How does a small helical protein get a grip on a surface where greasy side chains sit among charges of both signs? That is the problem posed by our target, a bacterial HicB family antitoxin from a type II toxin-antitoxin system. Its site includes strands carrying leucine, tyrosine and acidic residues, the loops beside them, and a helix where nonpolar, acidic and basic groups lie close together. Any polar group buried here gives up water and needs a partner in return.

Here is the target: MRNYQFTVIVQQDEEGNYLAICPALQGCYAEGETPEEALGYLREVIQLHIEDRQARQEPIYEELFSQRLDIAA

We start from this 89-residue minibinder: MSKLEELKKIVKEFASKLGVPLSEFKEQFSNISKIKKVTEEDIDELIKLLKYAYEKVKKAKSPSEKKSLERILFRQLALAFKFLEKLEQ

In silico complex, binder last:
Amino acid sequence: MRNYQFTVIVQQDEEGNYLAICPALQGCYAEGETPEEALGYLREVIQLHIEDRQARQEPIYEELFSQRLDIAA
Amino acid sequence: MSKLEELKKIVKEFASKLGVPLSEFKEQFSNISKIKKVTEEDIDELIKLLKYAYEKVKKAKSPSEKKSLERILFRQLALAFKFLEKLEQ
């Protein structure tokens, strides 16, 4: 079984669209009109990145953990 | 900038093969211009992904699979186009 877990980030732009990012995979971005749509497209792109790297026998590195930090500024 | 020139050639070639004018990409990925850094690794991996996705389109086993893969390829070509715009100012 080859299940991968990735942290993803969703950002909203000034125009109301959403950019979804998979930081563990370079070049892995998707955009949608809602967070759910952006994440759905990102899942498709992540799958393609995994398949491509597996076909090239390249390693896939997952992050060890992720954490949100509160910073007073 | 051999990676940037390679990406330019790929975007033009694959968009042509899909029958999509480059102007269709201008409305995509409005947020990408706000990313402070597009790395050489981002470009390199996107080139590899585009080539892989294009081969999958050519090898699609059904019309519905082909259409799904072409939709994905379109969005990734739009991403590549926006990376090129950002790096060229």
């Amino acid at each position: 079984m080859r299940n991968y877990q990735f942290t993803v980030i969703v950002q909203q732009d000034e125009e109301g669209n959403y950019l979804a990012i998979c930081p563990a995979l370079q070049g892995c971005y998707a955009e949608g009109e809602t967070p759910e749509e952006a994440l759905g497209y990102l899942r498709e792109v992540i799958q393609l990145h995994i398949e491509d790297r597996q076909a090239r026998q390249e390693p896939i590195y997952e992050e060890l953990f992720s954490q949100r930090l509160d910073i007073a500024a | 900038m051999s990676k940037l020139e390679e990406l330019k050639k790929i975007v033009k070639e694959f968009a042509s093969k899909l029958g999509v004018p480059l102007s269709e990409f201008k409305e995509q990925f409005s947020n990408i211009s706000k990313i402070k850094k597009v790395t050489e690794e981002d470009i390199d991996e996107l080139i590899k992904l585009l080539k892989y996705a294009y081969e999958k389109v050519k090898k699609a086993k059904s019309p519905s699979e082909k259409k799904s893969l072409e939709r994905i390829l379109f969005r990734q070509l739009a991403l590549a186009f926006k990376f090129l715009e950002k790096l060229e100012q």

Every structure and every verdict on binding that follows comes from prediction, and none from measurement. Mutations are always in the binder, and each variant is compared with the parent sequence, the best design up to that point.

We begin with Y52L+I72Y, which ranks far lower than the starting design. In the parent, binder Y52 on helix 4 lies against target L48, E51 and D52, while binder I72 on helix 5 meets target E44. The variant yields no reliable complex to inspect. Losing the broad ring at 52 or adding bulk at 72 could be responsible.

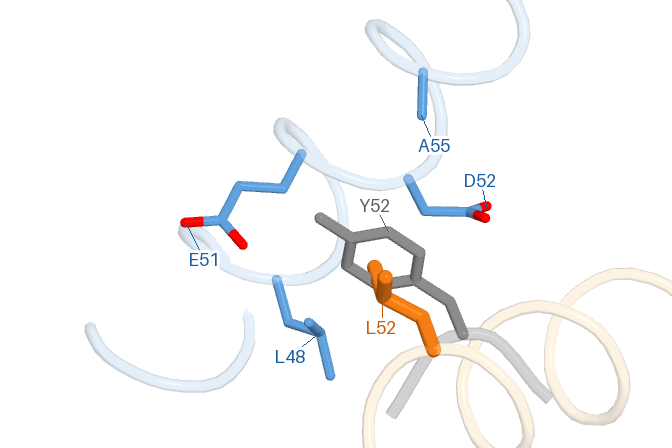
Y52L near target L48, E51, D52 and A55, with the old side chain in gray, the new one in orange and target residues in blue. Here and below, any dashes link polar atoms that lie close in one sampled model; only those that persist from model to model count as bonds in the text.

E41D+S68K ranks higher and becomes the parent sequence. On binder helix 4, the shorter aspartate rests against target Q26 just as the glutamate did. On helix 5, the serine had no lasting contact, and the lysine only grazes target E44. Charge attraction might help, but these contacts do little to explain the gain.

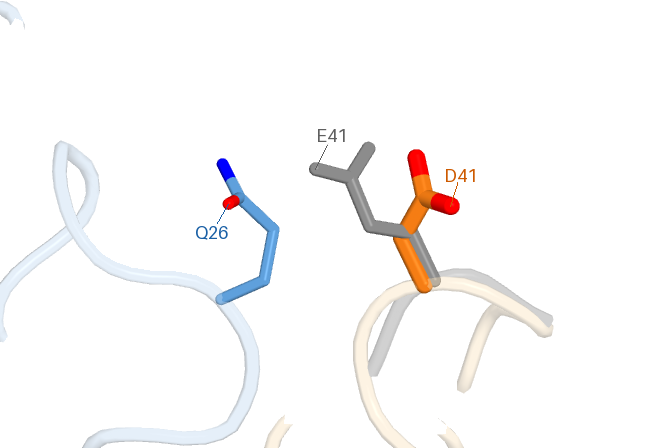
E41D beside target Q26.

Next, E45S+K48Y is expected to enhance affinity, and we carry both mutations forward. Binder E45 on helix 4 formed salt bridges with target R53 and R56, but also sat near the acidic target D52. Serine instead hydrogen-bonds to target R53 and the backbone of Q26. One turn along, tyrosine lies against target R56, where lysine had brought like charges together. Relief of repulsion plausibly outweighs the lost salt bridges, though we cannot divide the credit.

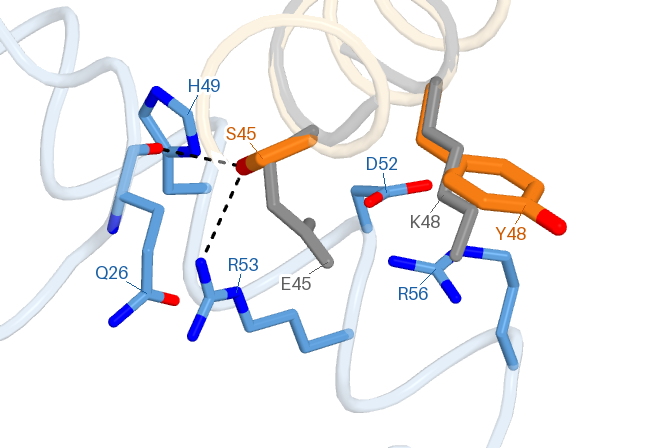
E45S+K48Y with target Q26, H49, D52, R53 and R56.

D42N ranks much worse. At this helix 4 position, asparagine keeps the hydrogen bond to the backbone of target G27 but no longer fits snugly against it, and binder F29 loses touch with target L19. The two side chains are nearly the same size, so the carboxylate's charge or bonding geometry seems to matter.

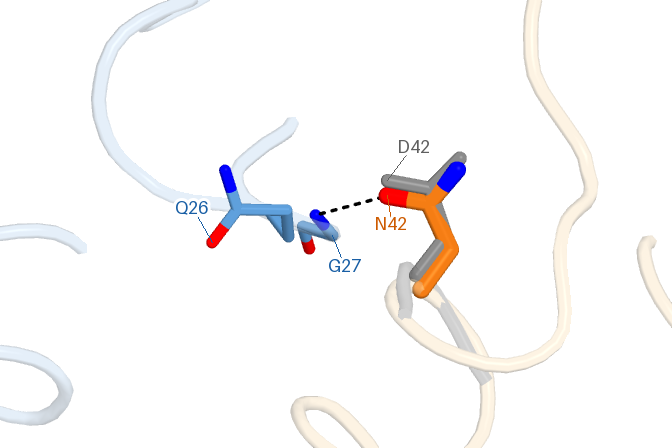
D42N next to target Q26 and G27.

F29H+Q76F is computed to be strongly unfavorable. The parent's F29, in a loop, covers target L19, A30 and E31 and makes a backbone hydrogen bond to E31. Binder Q76, on helix 5, bonds to the backbone of target Y29 and touches V45. No dependable pose emerges for the variant. Making a nonpolar ring polar could be costly, as could removing the amide that satisfies a backbone group.

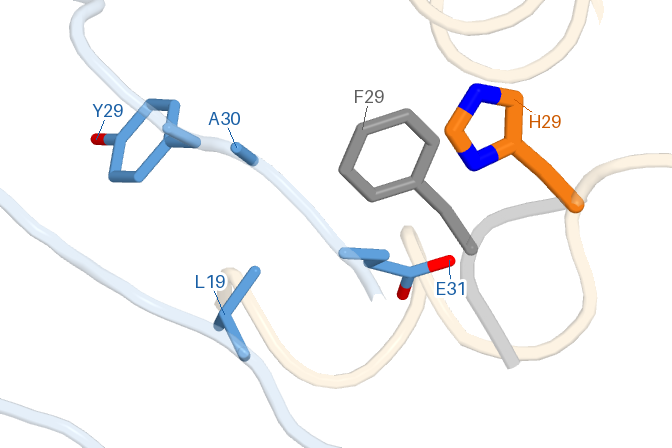
F29H with target L19, Y29, A30 and E31.

With Y48R+R75G, the design ranks lower. Binder R48 gains salt bridges to target D52 and E58, but brings positive charge close to target R53 and R56, and binder S45 loses its bond to R53. On helix 5, glycine gives up the arginine's hydrogen bond and packing with target Y41, which binder R71 and I72 now touch. The new salt bridges apparently fail to cover the combined cost.

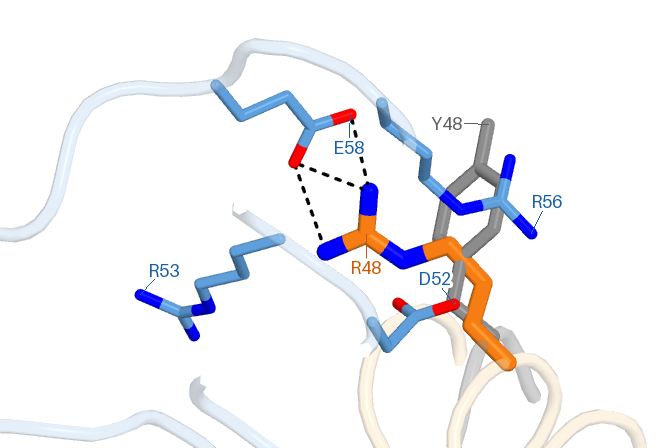
Y48R among target D52, R53, R56 and E58.

S30R+Q76M is expected to reduce affinity sharply. Binder S30, on helix 3, hydrogen-bonds to target D13 and N17 and, through the backbone, to E31. Arginine trades all of this for a salt bridge with target E15. Methionine at 76 reaches target L48 but abandons V45 and the backbone of Y29. Both mutations remove bonds to the target's strands, so either may be at fault.

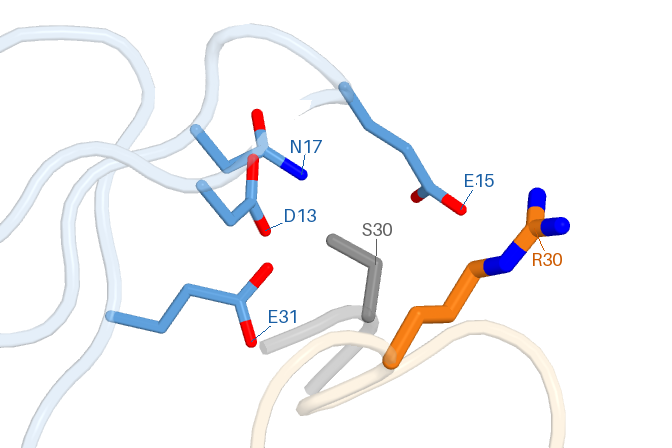
S30R with target D13, E15, N17 and E31.

S30G+L49Q also ranks far below the parent, and the prediction cannot place it with confidence. Glycine removes the hydroxyl at binder position 30 and may loosen helix 3. Glutamine puts a polar amide on helix 4, where binder L49 nestles against target L48 and H49. Their effects cannot be separated here.

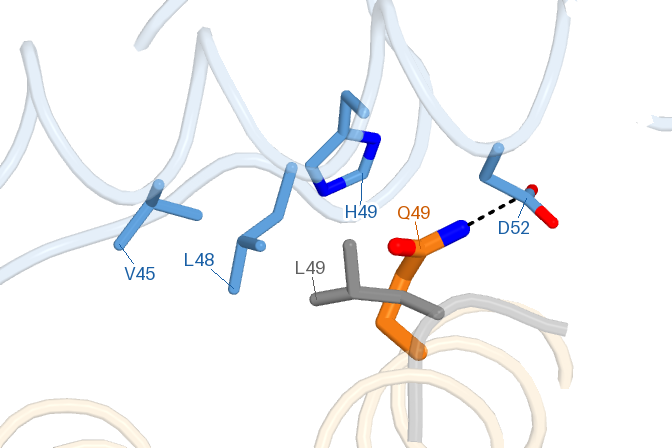
L49Q with target V45, L48, H49 and D52.

For N31H+D42Y, the computed effect is highly unfavorable, again without a trustworthy pose. The parent's N31, on helix 3, fits against target D13 and L19 and hydrogen-bonds to E31 and the backbone of N17. Binder D42 sits against target G27. Rings may simply be too large for such close approaches.

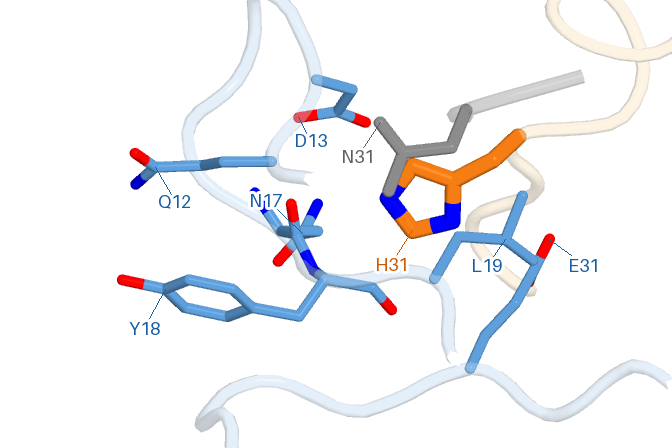
N31H with target Q12, D13, N17, Y18, L19 and E31.

N31S ranks better and gives us a new parent sequence. Serine gives up the bond to target N17 but keeps those to E31, packs against that residue and adds a backbone hydrogen bond to D13. Nearby, binder F29 picks up target Y29 and binder S33 bonds to target E14; farther off, binder R75 pairs with target E44. Since this is a single mutation, the credit is its own. The smaller side chain probably lets this segment settle closer to the strands.

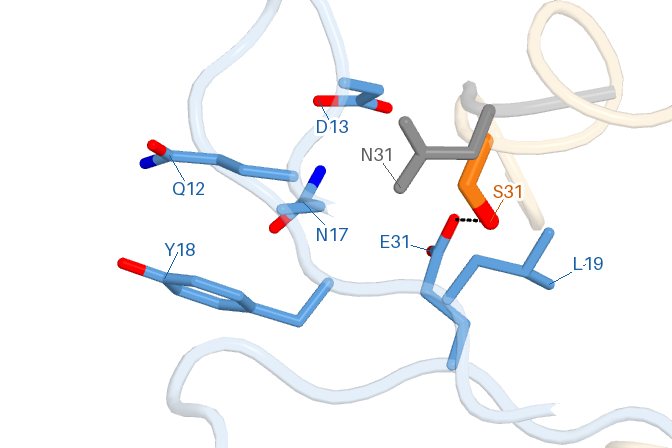
N31S with target Q12, D13, N17, Y18, L19 and E31.

I72L leaves the ranking about the same, so we keep isoleucine. Leucine retains the contact with target E44 and adds one with L48, while binder R75 loses its hydrogen bond to target Y41. The gain and the loss may roughly cancel.

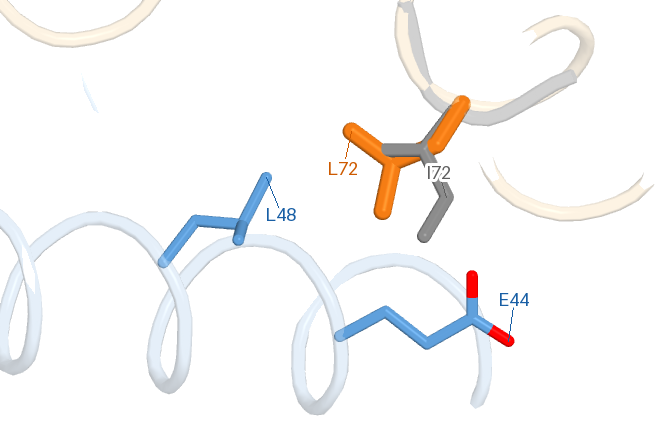
I72L beside target E44 and L48.

S31D is expected to reduce affinity greatly. The serine's contacts with target D13, L19 and E31 disappear, leaving the aspartate near the like charge of target E14. Binder F29 also comes away from target L19, Y29 and A30. Asparagine is about as large and was accommodated, so the likely trouble is negative charge in an already acidic patch.

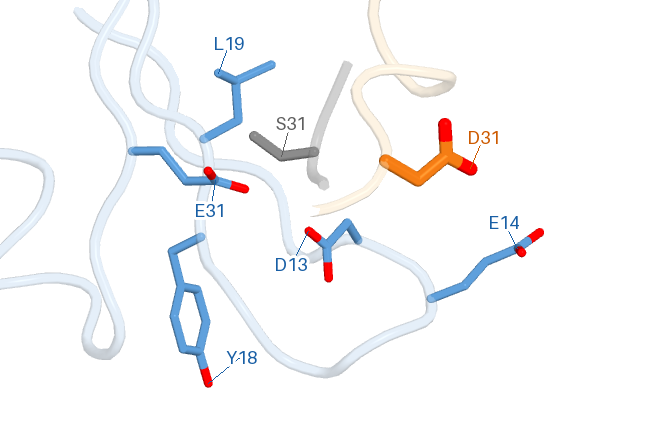
S31D with target D13, E14, Y18, L19 and E31.

L49F+L79E ranks much lower, with no credible complex predicted. Phenylalanine may crowd the space that binder L49 fills against target L48 and H49. On helix 5, glutamate puts a charge where binder L79 offered a nonpolar surface to target Y29. Either could disrupt the fit.

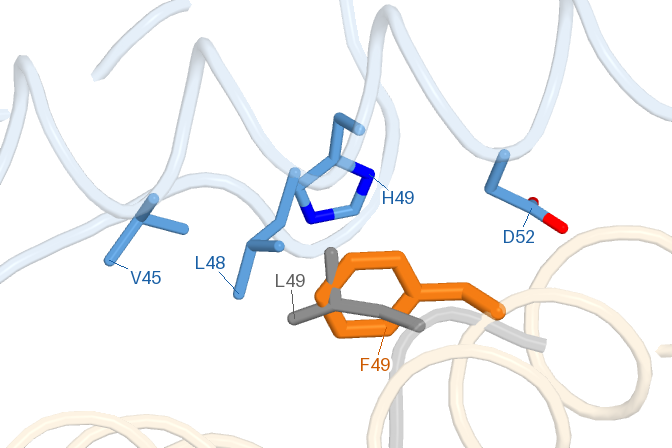
L49F with target V45, L48, H49 and D52.

I35S+Y48D is computed to be very unfavorable. In a binder loop, I35 covered target L19 and Y29, whereas serine makes no persistent contact, and binder S30 and S31 lose hydrogen bonds too. Aspartate at 48 forms a salt bridge with target R56 but approaches the acidic D52. Notice that lysine, arginine and aspartate have each met a like charge here, although none of those comparisons isolates the position.

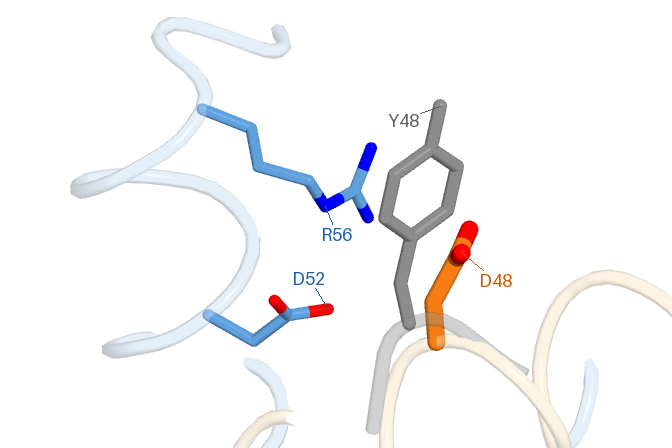
Y48D with target D52 and R56.

Y52R+L79M ranks far worse, and its placement is too uncertain to read. The parent's Y52 spreads across target L48, E51 and D52 and hydrogen-bonds to E51. Arginine looks like a natural partner for those acids, but may not replace the ring's packing. Methionine could also fit target Y29 less well than binder L79 does.

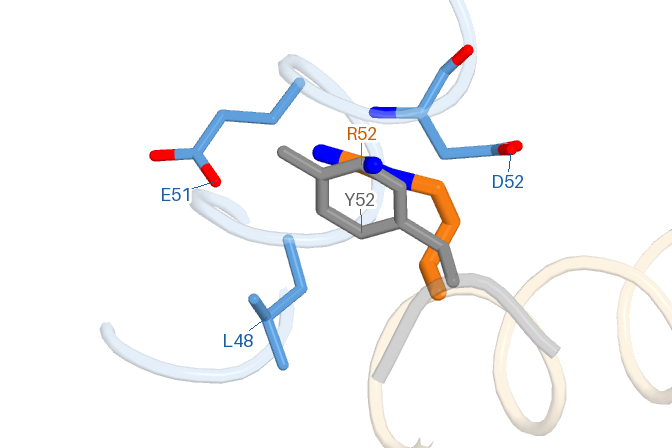
Y52R, with the variant laid onto the earlier design's pose, near target L48, E51 and D52.

With K34T+L49E, we expect a large reduction in affinity. Threonine on binder helix 3 still touches target D13, as lysine did. Glutamate at 49 hydrogen-bonds to target H49 but loses L48, and binder F29 parts from target L19, Y29 and A30. Putting a carboxylate in a leucine's place is the likelier cause, although the lost positive charge at 34 may contribute.

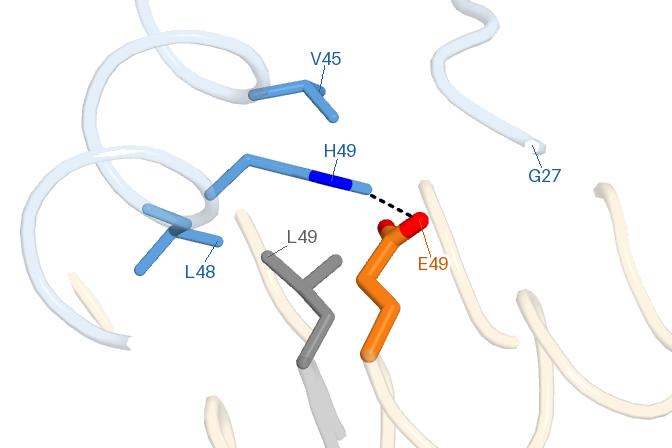
L49E with target G27, V45, L48 and H49.

S30K is computed to be roughly neutral, and the parent stays. Lysine loses the hydrogen bonds to target D13 and N17 but preserves the backbone bond to E31; binder S31 also loses its backbone bond to D13. So the hydroxyl at 30 appears dispensable. That suggests the earlier losses with arginine and glycine came from their partner mutations or from features specific to those residues.

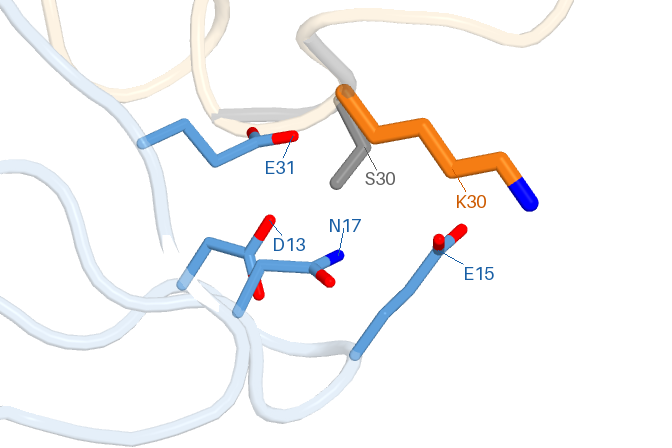
S30K with target D13, E15, N17 and E31.

L49P ranks far lower. Proline still touches target L48 and H49, yet contacts shift elsewhere: binder S33 loses target E14, binder D41 loses target Q26, and binder Y52 and A53 gain target A55 and L48, respectively. Proline lacks the backbone NH that a helix needs, so it probably distorts helix 4 and with it the wider fit.

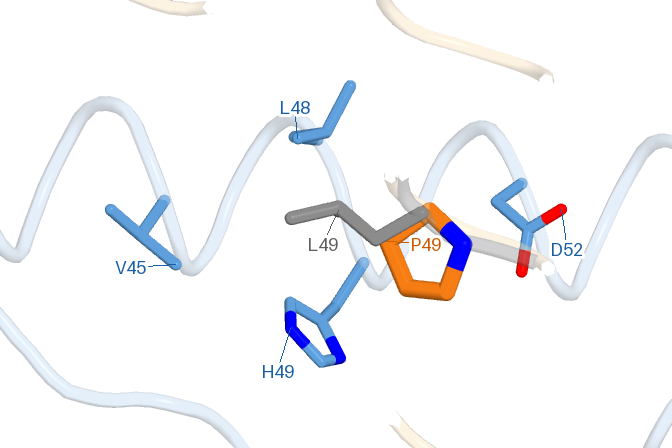
L49P with target V45, L48, H49 and D52.

The best design overall therefore carries N31S+E41D+E45S+K48Y+S68K. It ranks far higher than the start, and its interface is predicted with confidence.

Here is its sequence: MSKLEELKKIVKEFASKLGVPLSEFKEQFSSISKIKKVTEDDIDSLIYLLKYAYEKVKKAKSPSEKKKLERILFRQLALAFKFLEKLEQ

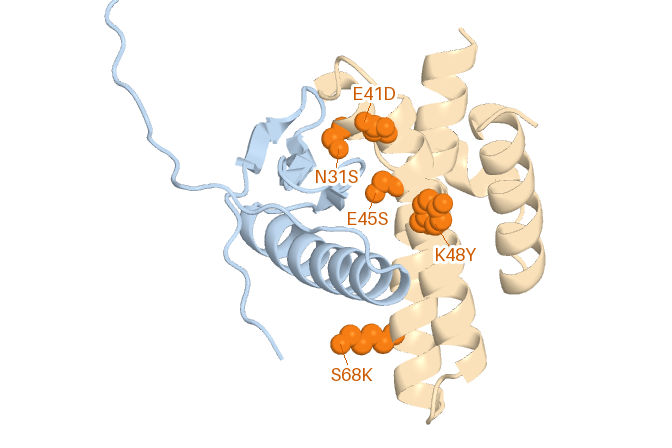
The whole final complex, with the target in pale blue, the binder in pale orange and side chains that differ from the start as orange spheres.

So what does this target want? Along its strands, the predictions favor nonpolar cover for target L19 and Y29, supplied by binder F29, I35, L79 and F83, together with backbone hydrogen bonds to target E31. The evidence for F29, I35 and L79 comes from paired mutations, and F83 is untested. Binder position 31 does best with a small, neutral serine, while position 30 accepts serine or lysine. Beside the target's G27, the predictions prefer binder aspartate at 42, even over asparagine.

Along the target's helix, they favor leucine at binder position 49 against target L48 and H49, and uncharged, hydrogen-bonding side chains at 45 and 48, here serine and tyrosine, facing the mixed charges of target D52, R53 and R56. Binder Y52, R75 and Q76 combine packing with hydrogen bonds to target E51, Y41 and the Y29 backbone, respectively, and look worth keeping, though none is changed alone. Binder position 72 takes isoleucine or leucine.

The predictions argue against an acid at binder position 31, proline at 49, polar replacements for the nonpolar contacts, and salt bridges that come with a like charge next door.